Designing a helical minibinder for an actinomycete N-acetyltransferase

The site on this N-acetyltransferase from Actinomycetes poses a problem of mixed chemistry. Strands, helices and loops bring nonpolar side chains, charges of both signs and backbone polar groups close together. A binder must bury greasy surface without leaving polar groups stranded away from water.

Target sequence: MIRLAAPADLSVLPDLERAAGEPFRAVGMAEIADDAPPSVEDLAAFQSAGRCWVFDDDGTIAAYVLAEEVDGFGHVEQVSLLPSHARRGVGRALIETVGEWAAARGFSGLTLTTFAEVPWNAPYYERLGFRVLAEDEQGPALREIRRAEIARGLDRWPRVAMVRFSRVFGAA

Starting binder, 69 residues: KSKEEYKAMLEVVEKYDGIKNLDIIVKALKDLINGKIDEKEFERILYAFSQKYPKDFKKLLELLKKKFG

Predicted starting complex, target first:
């Protein structure tokens, strides 16, 4: 069941994020697997604004998504699943929930940033209807997000920004 | 979307005169329908329009949502 996160859900999300990052180790990205998860305080800002959703599997929180407005789009700031829930349609359902949230607010669609060559990253989002957004076409807030990611050293591995327009325009 | 769905959008957009700079979208739809650009390029044009003319783009979304749901 996908629902808005309650305050009581937040304390388990850092460990969920650590578990969700572990597959990066197998592709030679141990630094990403070991990256610090968001603090409960960081997550509380999303939760209190109604921008954090969880997948609740009979009392076990197995996935979550964070969203923000960026340049008139719903920006998927983070989406993470326990490995046990990968490939079950949960990730798609979380993305579609953010899509509904964005549409209700009149946003133009969704954006995100992700690793270009990691199979469960950009290739996965392409299957959900996202397309790469060229750097020279990015809006100012998205460019600032990318600058911050570069400053953190994330572009050591190829990264892209991606966009999916609302269904009024797009193929999906 | 199908070519027929894009043609329906073009007919609505072409007739509407309450949004500035709409000629950019009209041209993009025509180019898409005629195969001069693909959907990827069409989406890039939409994104650029949304950043340059955000108020017009919001009105366009409202128009199309009202017409096509």
């Amino acid at each position: 069941m996908i629902r808005l996160a309650a305050p009581a859900d937040l304390s388990v999300l850092p460990d969920l994020e650590r578990a969700a990052g572990e597959p990066f180790r197998a592709v030679g990205m141990a630094e990403i697997a070991d990256d610090a998860p968001p603090s409960v305080e960081d997550l509380a800002a999303f939760q209190s604004a109604g921008r954090c959703w969880v997948f609740d599997d009979d009392g076990t929180i197995a996935a979550y998504v964070l969203a923000e407005e960026v340049d008139g789009f719903g920006h998927v700031e983070q989406v993470s699943l326990l490995p046990s829930h990968a490939r079950r349609g949960v990730g798609r359902a979380l993305i579609e929930t953010v899509g509904e949230w964005a549409a209700a607010r009149g946003f133009s669609g969704l954006t995100l940033t992700t690793f270009a060559e990691v199979p469960w990253n950009a290739p996965y989002y392409e299957r959900l209807g996202f397309r790469v957004l060229a750097e020279d076409e990015q809006g100012p807030a998205l460019r600032e997000i990318r600058r911050a990611e570069i400053a953190r050293g994330l572009d050591r591995w190829p990264r892209v920004a991606m966009v999916r327009f609302s269904r009024v325009f797009g193929a999906a | 979307k199908s070519k027929e769905e894009y043609k329906a959008m073009l007919e609505v957009v072409e007739k509407y005169d309450g949004i500035k700079n709409l000629d950019i979208i009209v041209k993009a739809l025509k180019d898409l329908i005629n195969g001069k650009i693909d959907e990827k390029e069409f989406e890039r044009i939409l994104y650029a329009f949304s950043q340059k003319y955000p108020k017009d783009f919001k009105k366009l979304l409202e128009l199309l949502k009202k017409k096509f749901g």

Every structure and every effect on binding described here comes from computation, with no experimental measurement behind it. The starting binder has no reliably predicted placement on the target. Each candidate is made from, and compared with, the best design so far, called the template. Mutations always refer to the binder.

Candidate 1. The F42Y mutation boosts predicted affinity. The binder now settles into a defined position, with Y42, on helix 3, hydrogen-bonding to the backbone of target F169. Tyrosine keeps the ring and adds a hydroxyl, which plausibly helps fix the binder against this loop. This candidate becomes the template.

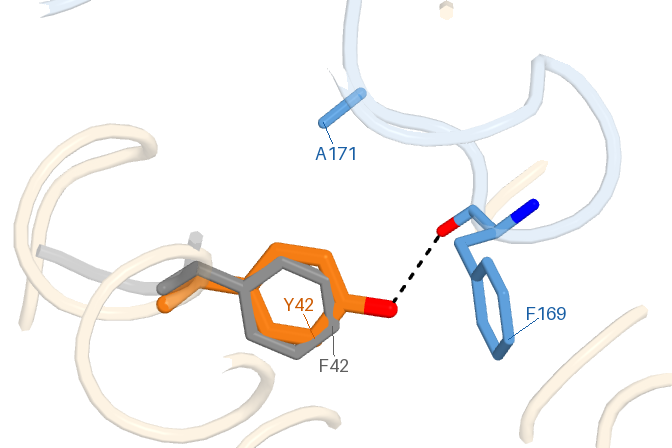
F42Y near target F169 and A171, with the old side chain in gray, the new one in orange and target residues in blue. Here and below, any dashes link polar atoms that lie close in one sampled model; the discussion ignores those that don't recur across predictions.

Candidate 2. With Y47F, Q51L and K65R, predicted binding is far worse than the template's. In the template, binder Y47 lies against target F73, L133, E137, Q138 and F165 and hydrogen-bonds to the G139 backbone. Binder Q51 and K65 bond to the backbones of target D71 and A103, respectively. The variant has no dependable placement. Removing polar groups at 47 and 51 may be responsible, but no mutation is tested alone here.

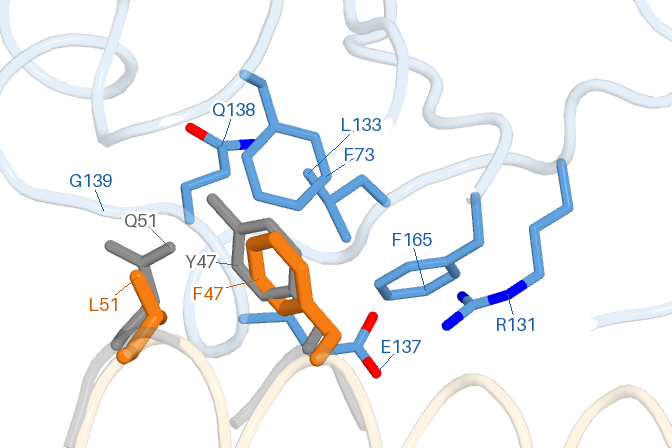
Y47F and Q51L among target residues including F73, E137, G139 and F165.

Candidate 3. Judged against the template, E43K, L60F and K65R confer greatly diminished binding in the model. Binder E43 had formed a salt bridge with target R131, L60 on helix 4 had touched target F169, and K65 had met target A103 and V168. The binding mode is now uncertain, and charge reversal cannot be separated from the added bulk on helix 4.

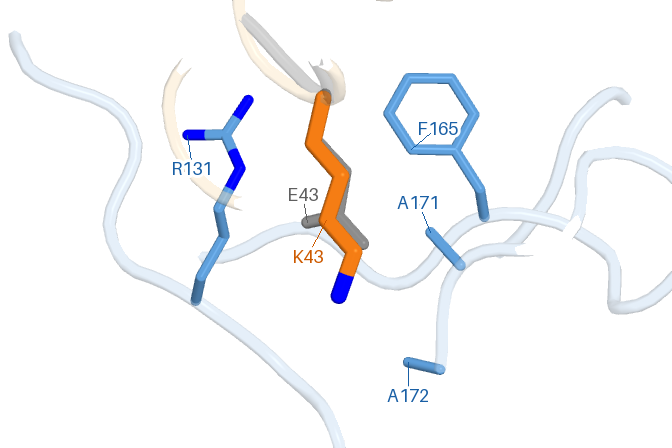
E43K, laid onto the template's pose, near target R131 and F165.

Candidate 4. For this binder, L61M is predicted to hinder binding. L61, on helix 4, rests on target G106 and F169. Methionine also reaches F107 and S108, while binder E39 gains target A171 and binder K65 loses target V168. Wider reach need not mean better fit: branched leucine may sit more snugly here.

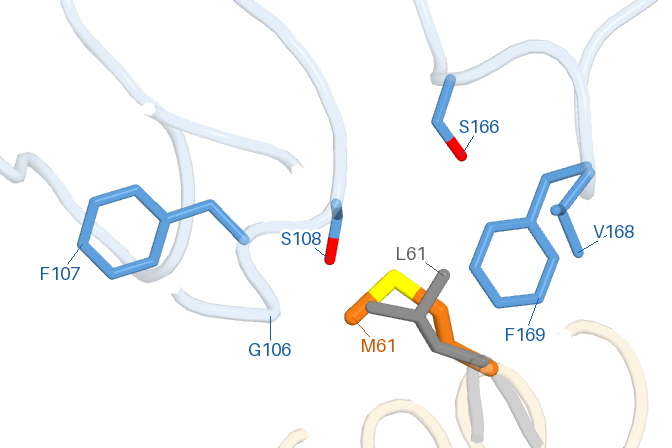
L61M beside target G106, F107, S108 and F169.

Candidate 5. Y47S is classed as strongly affinity-reducing in the prediction. Serine retains a hydroxyl but is too short to span the patch around target F73, L133 and F165, and the binder loses its defined placement. This single mutation suggests that Y47 is an anchor.

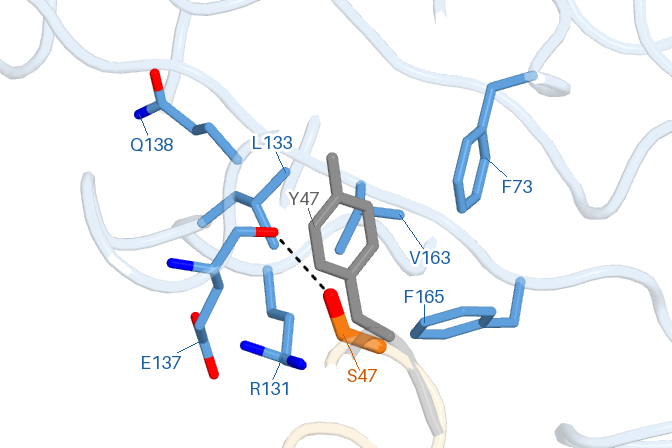
Y47S facing target F73, L133, E137 and F165.

Candidate 6. The K40D mutation leaves predicted affinity about the same. K40, on helix 3, only grazes target R131, whereas aspartate rests against it. The charges are now complementary, but no salt bridge appears, which may explain the lack of benefit. The template keeps K40.

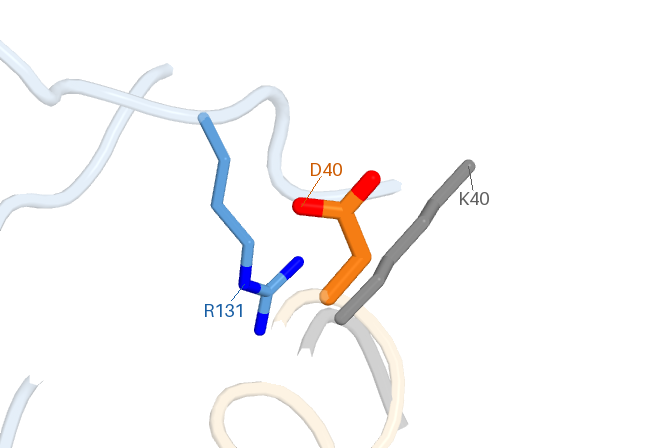
K40D next to target R131.

Candidate 7. L46K comes out far worse than the template in predicted binding. L46, on helix 3, nestles against target F165 and F169; with lysine, no reliable complex emerges. Burying a charge against these rings would carry a heavy cost in lost hydration, a likely explanation.

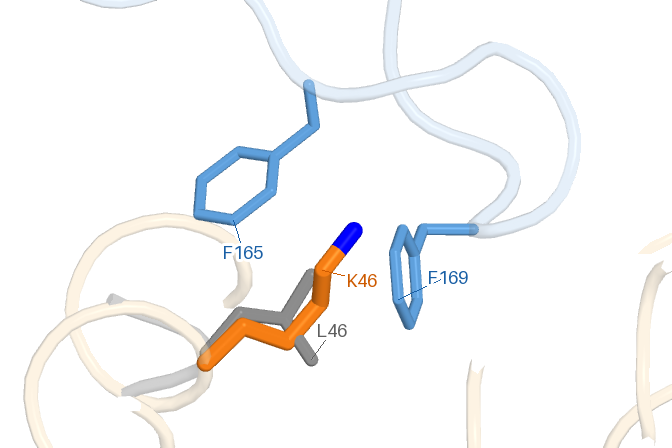
L46K, laid onto the template's pose, beside target F165 and F169.

Candidate 8. Relative to the template, R44E, L46F and Y47A confer much weaker modelled binding, and the placement becomes uncertain. Glutamate puts a like charge where binder R44 met target E137, phenylalanine may crowd target F165 and F169, and alanine removes the ring at 47. That last loss could suffice, judging from Y47S, but the effects are entangled.

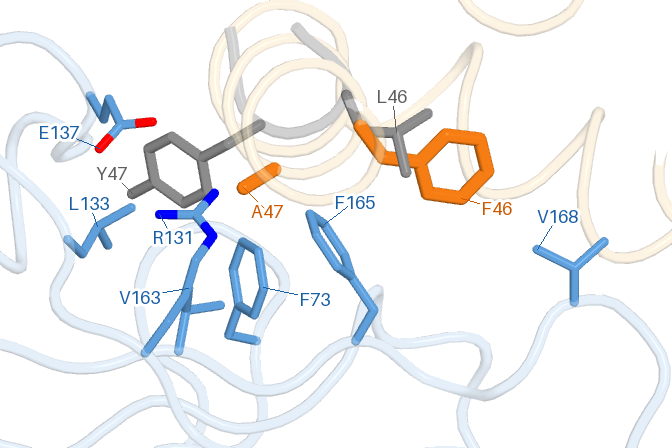
Y47A and L46F near target F73, L133 and F165.

Candidate 9. In this binder, E43D is expected to hinder binding. Aspartate still touches target R131 and F165, but loses the salt bridge and the backbone hydrogen bond that E43 made with R131. Binder E39 takes up a salt bridge to R131, apparently without making up the loss. The shorter side chain may lack the necessary reach.

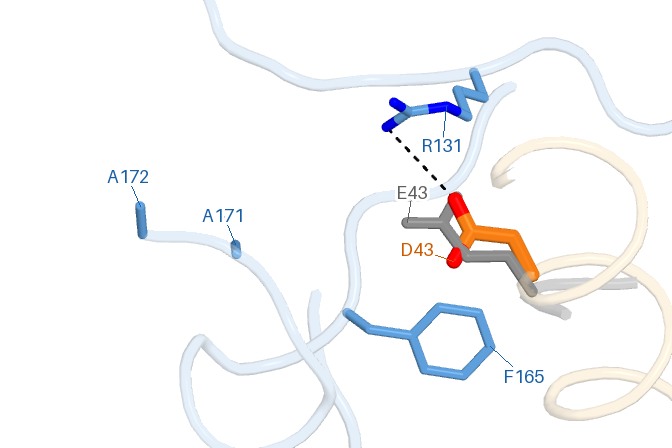
E43D beside target R131 and F165.

Candidate 10. The combination of E43D, Q51A and L61Y is predicted to be strongly affinity-reducing, with no trustworthy placement. It repeats the unfavorable shortening at 43, removes the amide at 51, where the binder bonded to target D71, and puts a bulky ring where leucine met target G106 and F169. Their separate shares are unknown.

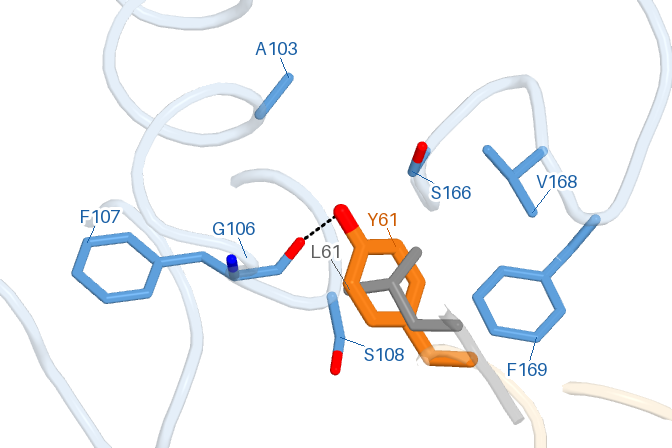
L61Y near target G106, F107, S108 and F169.

Candidate 11. The E43R mutation largely spares predicted affinity. The salt bridge gives way to a like charge near target R131, yet arginine keeps contact with R131 and F165 and extends to V163 and A172. Binder Y42 also gains target A172. Extra packing may offset the repulsion, suggesting that size matters here as well as charge. The template keeps E43.

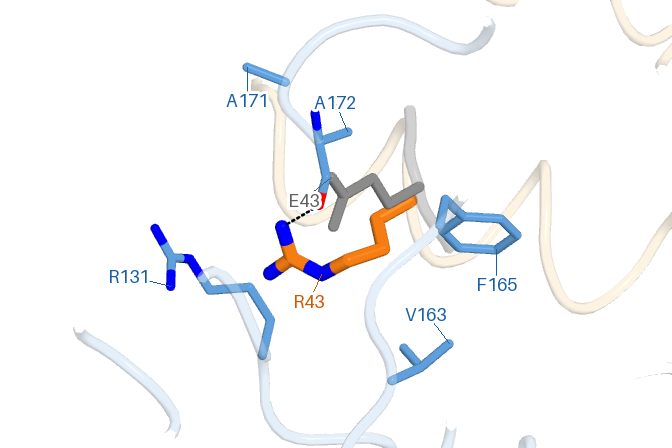
E43R among target R131, V163, F165 and A172.

Candidate 12. Together, E5R, K40D and E43Y give better predicted binding than the template. On helix 1, where E5 had no lasting contact, R5 hydrogen-bonds to the backbone of target V168. Y43 lies against target R131 and F165 and bonds to the A171 backbone. Binder D40 and E39 now form salt bridges with R131, although binder L61 loses target G106. The acids seem to take over charge pairing while the ring supplies packing, but no single mutation can be credited, and K40D alone was neutral. All three enter the template.

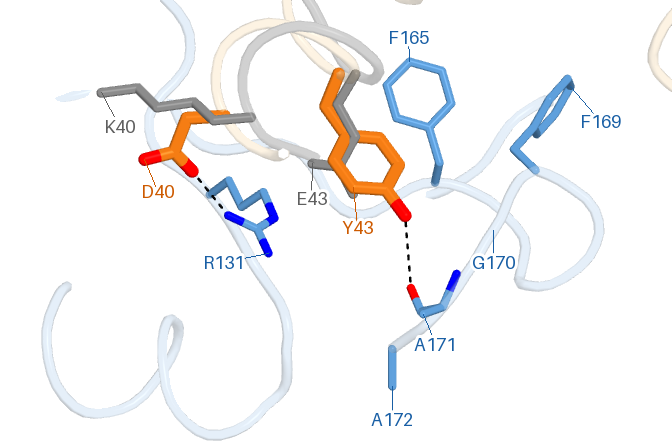
E43Y and K40D near target R131, F165 and A171.

Candidate 13. Judged against the new template, L61M confers diminished predicted binding. Leucine here touches only target F169, and methionine adds G106, F107 and S108. The contacts alone do not explain the decline, but it agrees with candidate 4, so leucine stays.

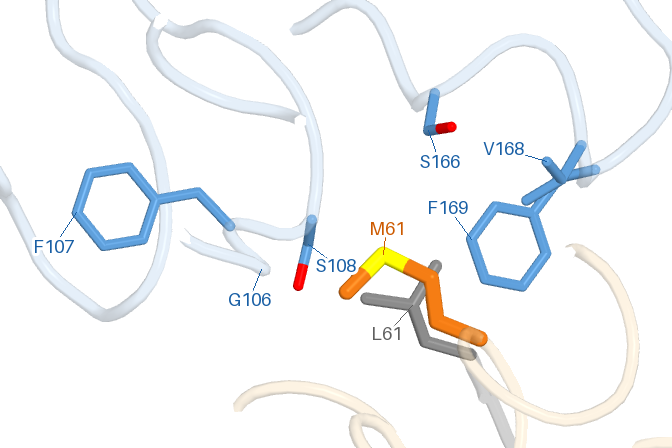
L61M in the updated template, beside target G106, F107, S108 and F169.

Candidate 14. For this binder, A48H, Q51R and L60Q severely hinder modelled binding. H48 hydrogen-bonds to target E137, where alanine made no steady contact. R51 trades the bond to target D71 for the backbones of D136, E137 and Q138, and approaches the like charge of R143. Q60 gives up leucine's contact with target F169. The binder shifts: its E39 switches from target R131 to R167, Y43 gains R167 and F169, and Y6 and M9 lose G170 and F169, respectively. The new hydrogen bonds apparently cannot repay the disruption.

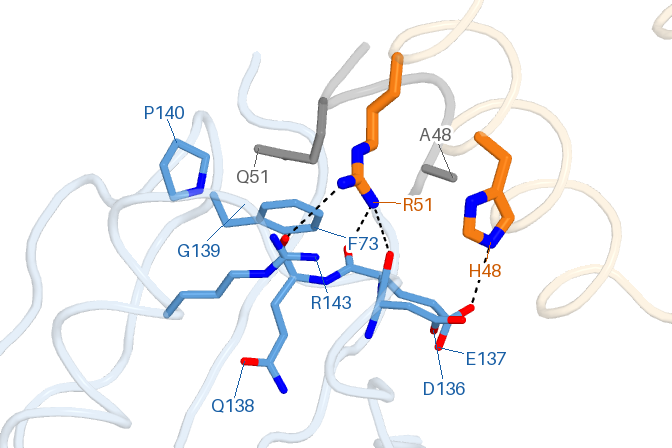
Q51R and A48H near target D136, E137, Q138 and R143.

Candidate 15. Q51D is classed as strongly affinity-reducing by the computation, and the complex becomes ill-defined. Binder Q51 had bonded to the backbone of target D71 and touched G139. Aspartate is shorter, cannot donate a hydrogen bond, and brings negative charge toward target D71 and E137, any of which could matter.

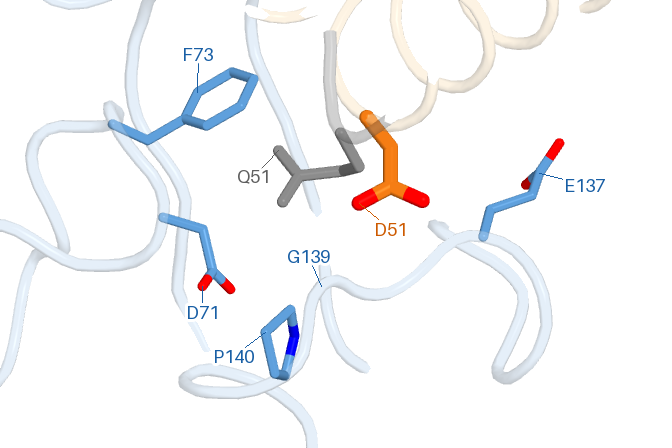
Q51D near target D71, E137 and G139.

Candidate 16. The F57M mutation greatly boosts predicted affinity. F57, on helix 4, touches target S108, F165 and F169. Methionine keeps both phenylalanines and releases S108, while binder L61 regains target G106. A slimmer, flexible side chain may let the helix seat more comfortably, though the contacts alone hardly explain so large a gain. M57 joins the template.

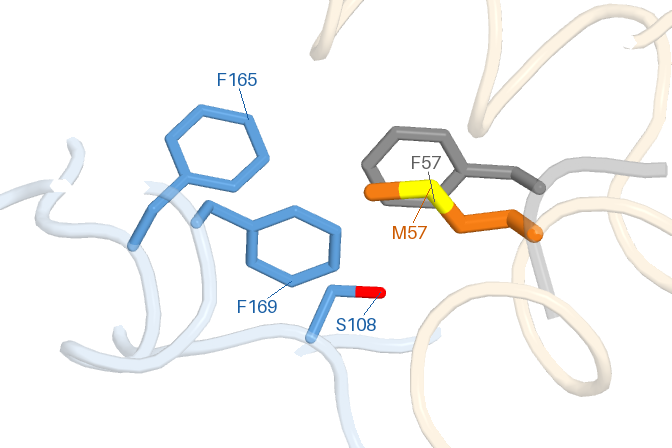
F57M beside target S108, F165 and F169.

Candidate 17. Y47R is far worse than the template in predicted binding. Arginine forms a salt bridge with target E137 and touches L133, V163 and F165, but loses F73, Q138 and the bond to G139. Binder R5 and Y6 gain target A171, while E39, D40 and Y43 all let go of target R131. A new charge pair seems a poor substitute for the ring's fit, and Y47 stays.

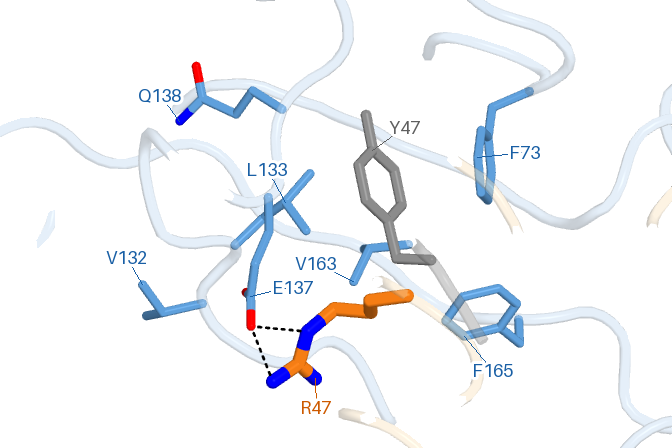
Y47R among target F73, L133, E137 and F165.

The best design is candidate 16, which carries E5R, K40D, F42Y, E43Y and F57M. Its interface is confidently modelled, and its predicted binding is far better than that of the starting binder.

Final sequence: KSKERYKAMLEVVEKYDGIKNLDIIVKALKDLINGKIDEDEYYRILYAFSQKYPKDMKKLLELLKKKFG

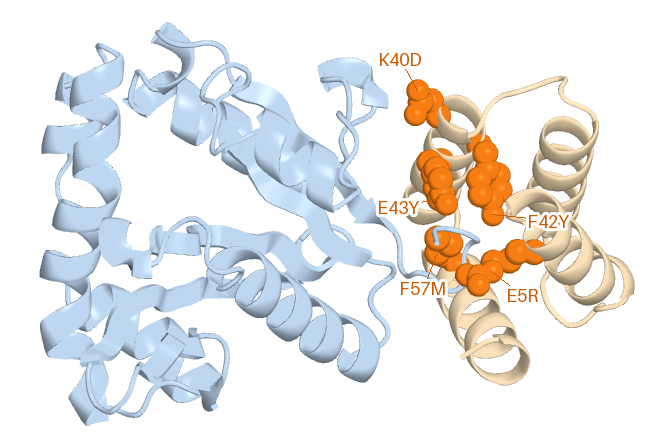
The final complex, with the target pale blue, the binder pale orange and side chains that differ from the start as orange spheres.

The predictions favor a nonpolar core around target F165 and F169, supplied by binder L46, M57, L60, L61 and L64, with M9 joining from helix 1. Shape matters within it: methionine is preferred to phenylalanine at 57, but leucine to methionine at 61. They also favor tyrosine at 47, covering target F73, L133 and F165, and polar groups that reach the target's backbone, as binder Y42 does at F169, Y47 at G139 and Q51 at D71.

Around that core, the best model pairs binder E39 and D40 with target R131, and binder R44 with target E137. Binder Y43 packs against R131 and F165, while R5 and Y6 rest on target G170, though the individual value of these contacts is untested. The predictions argue against lysine at 46, serine or arginine at 47, aspartate at 43 or 51, and trading a well-fitted side chain for one that merely touches more of the target.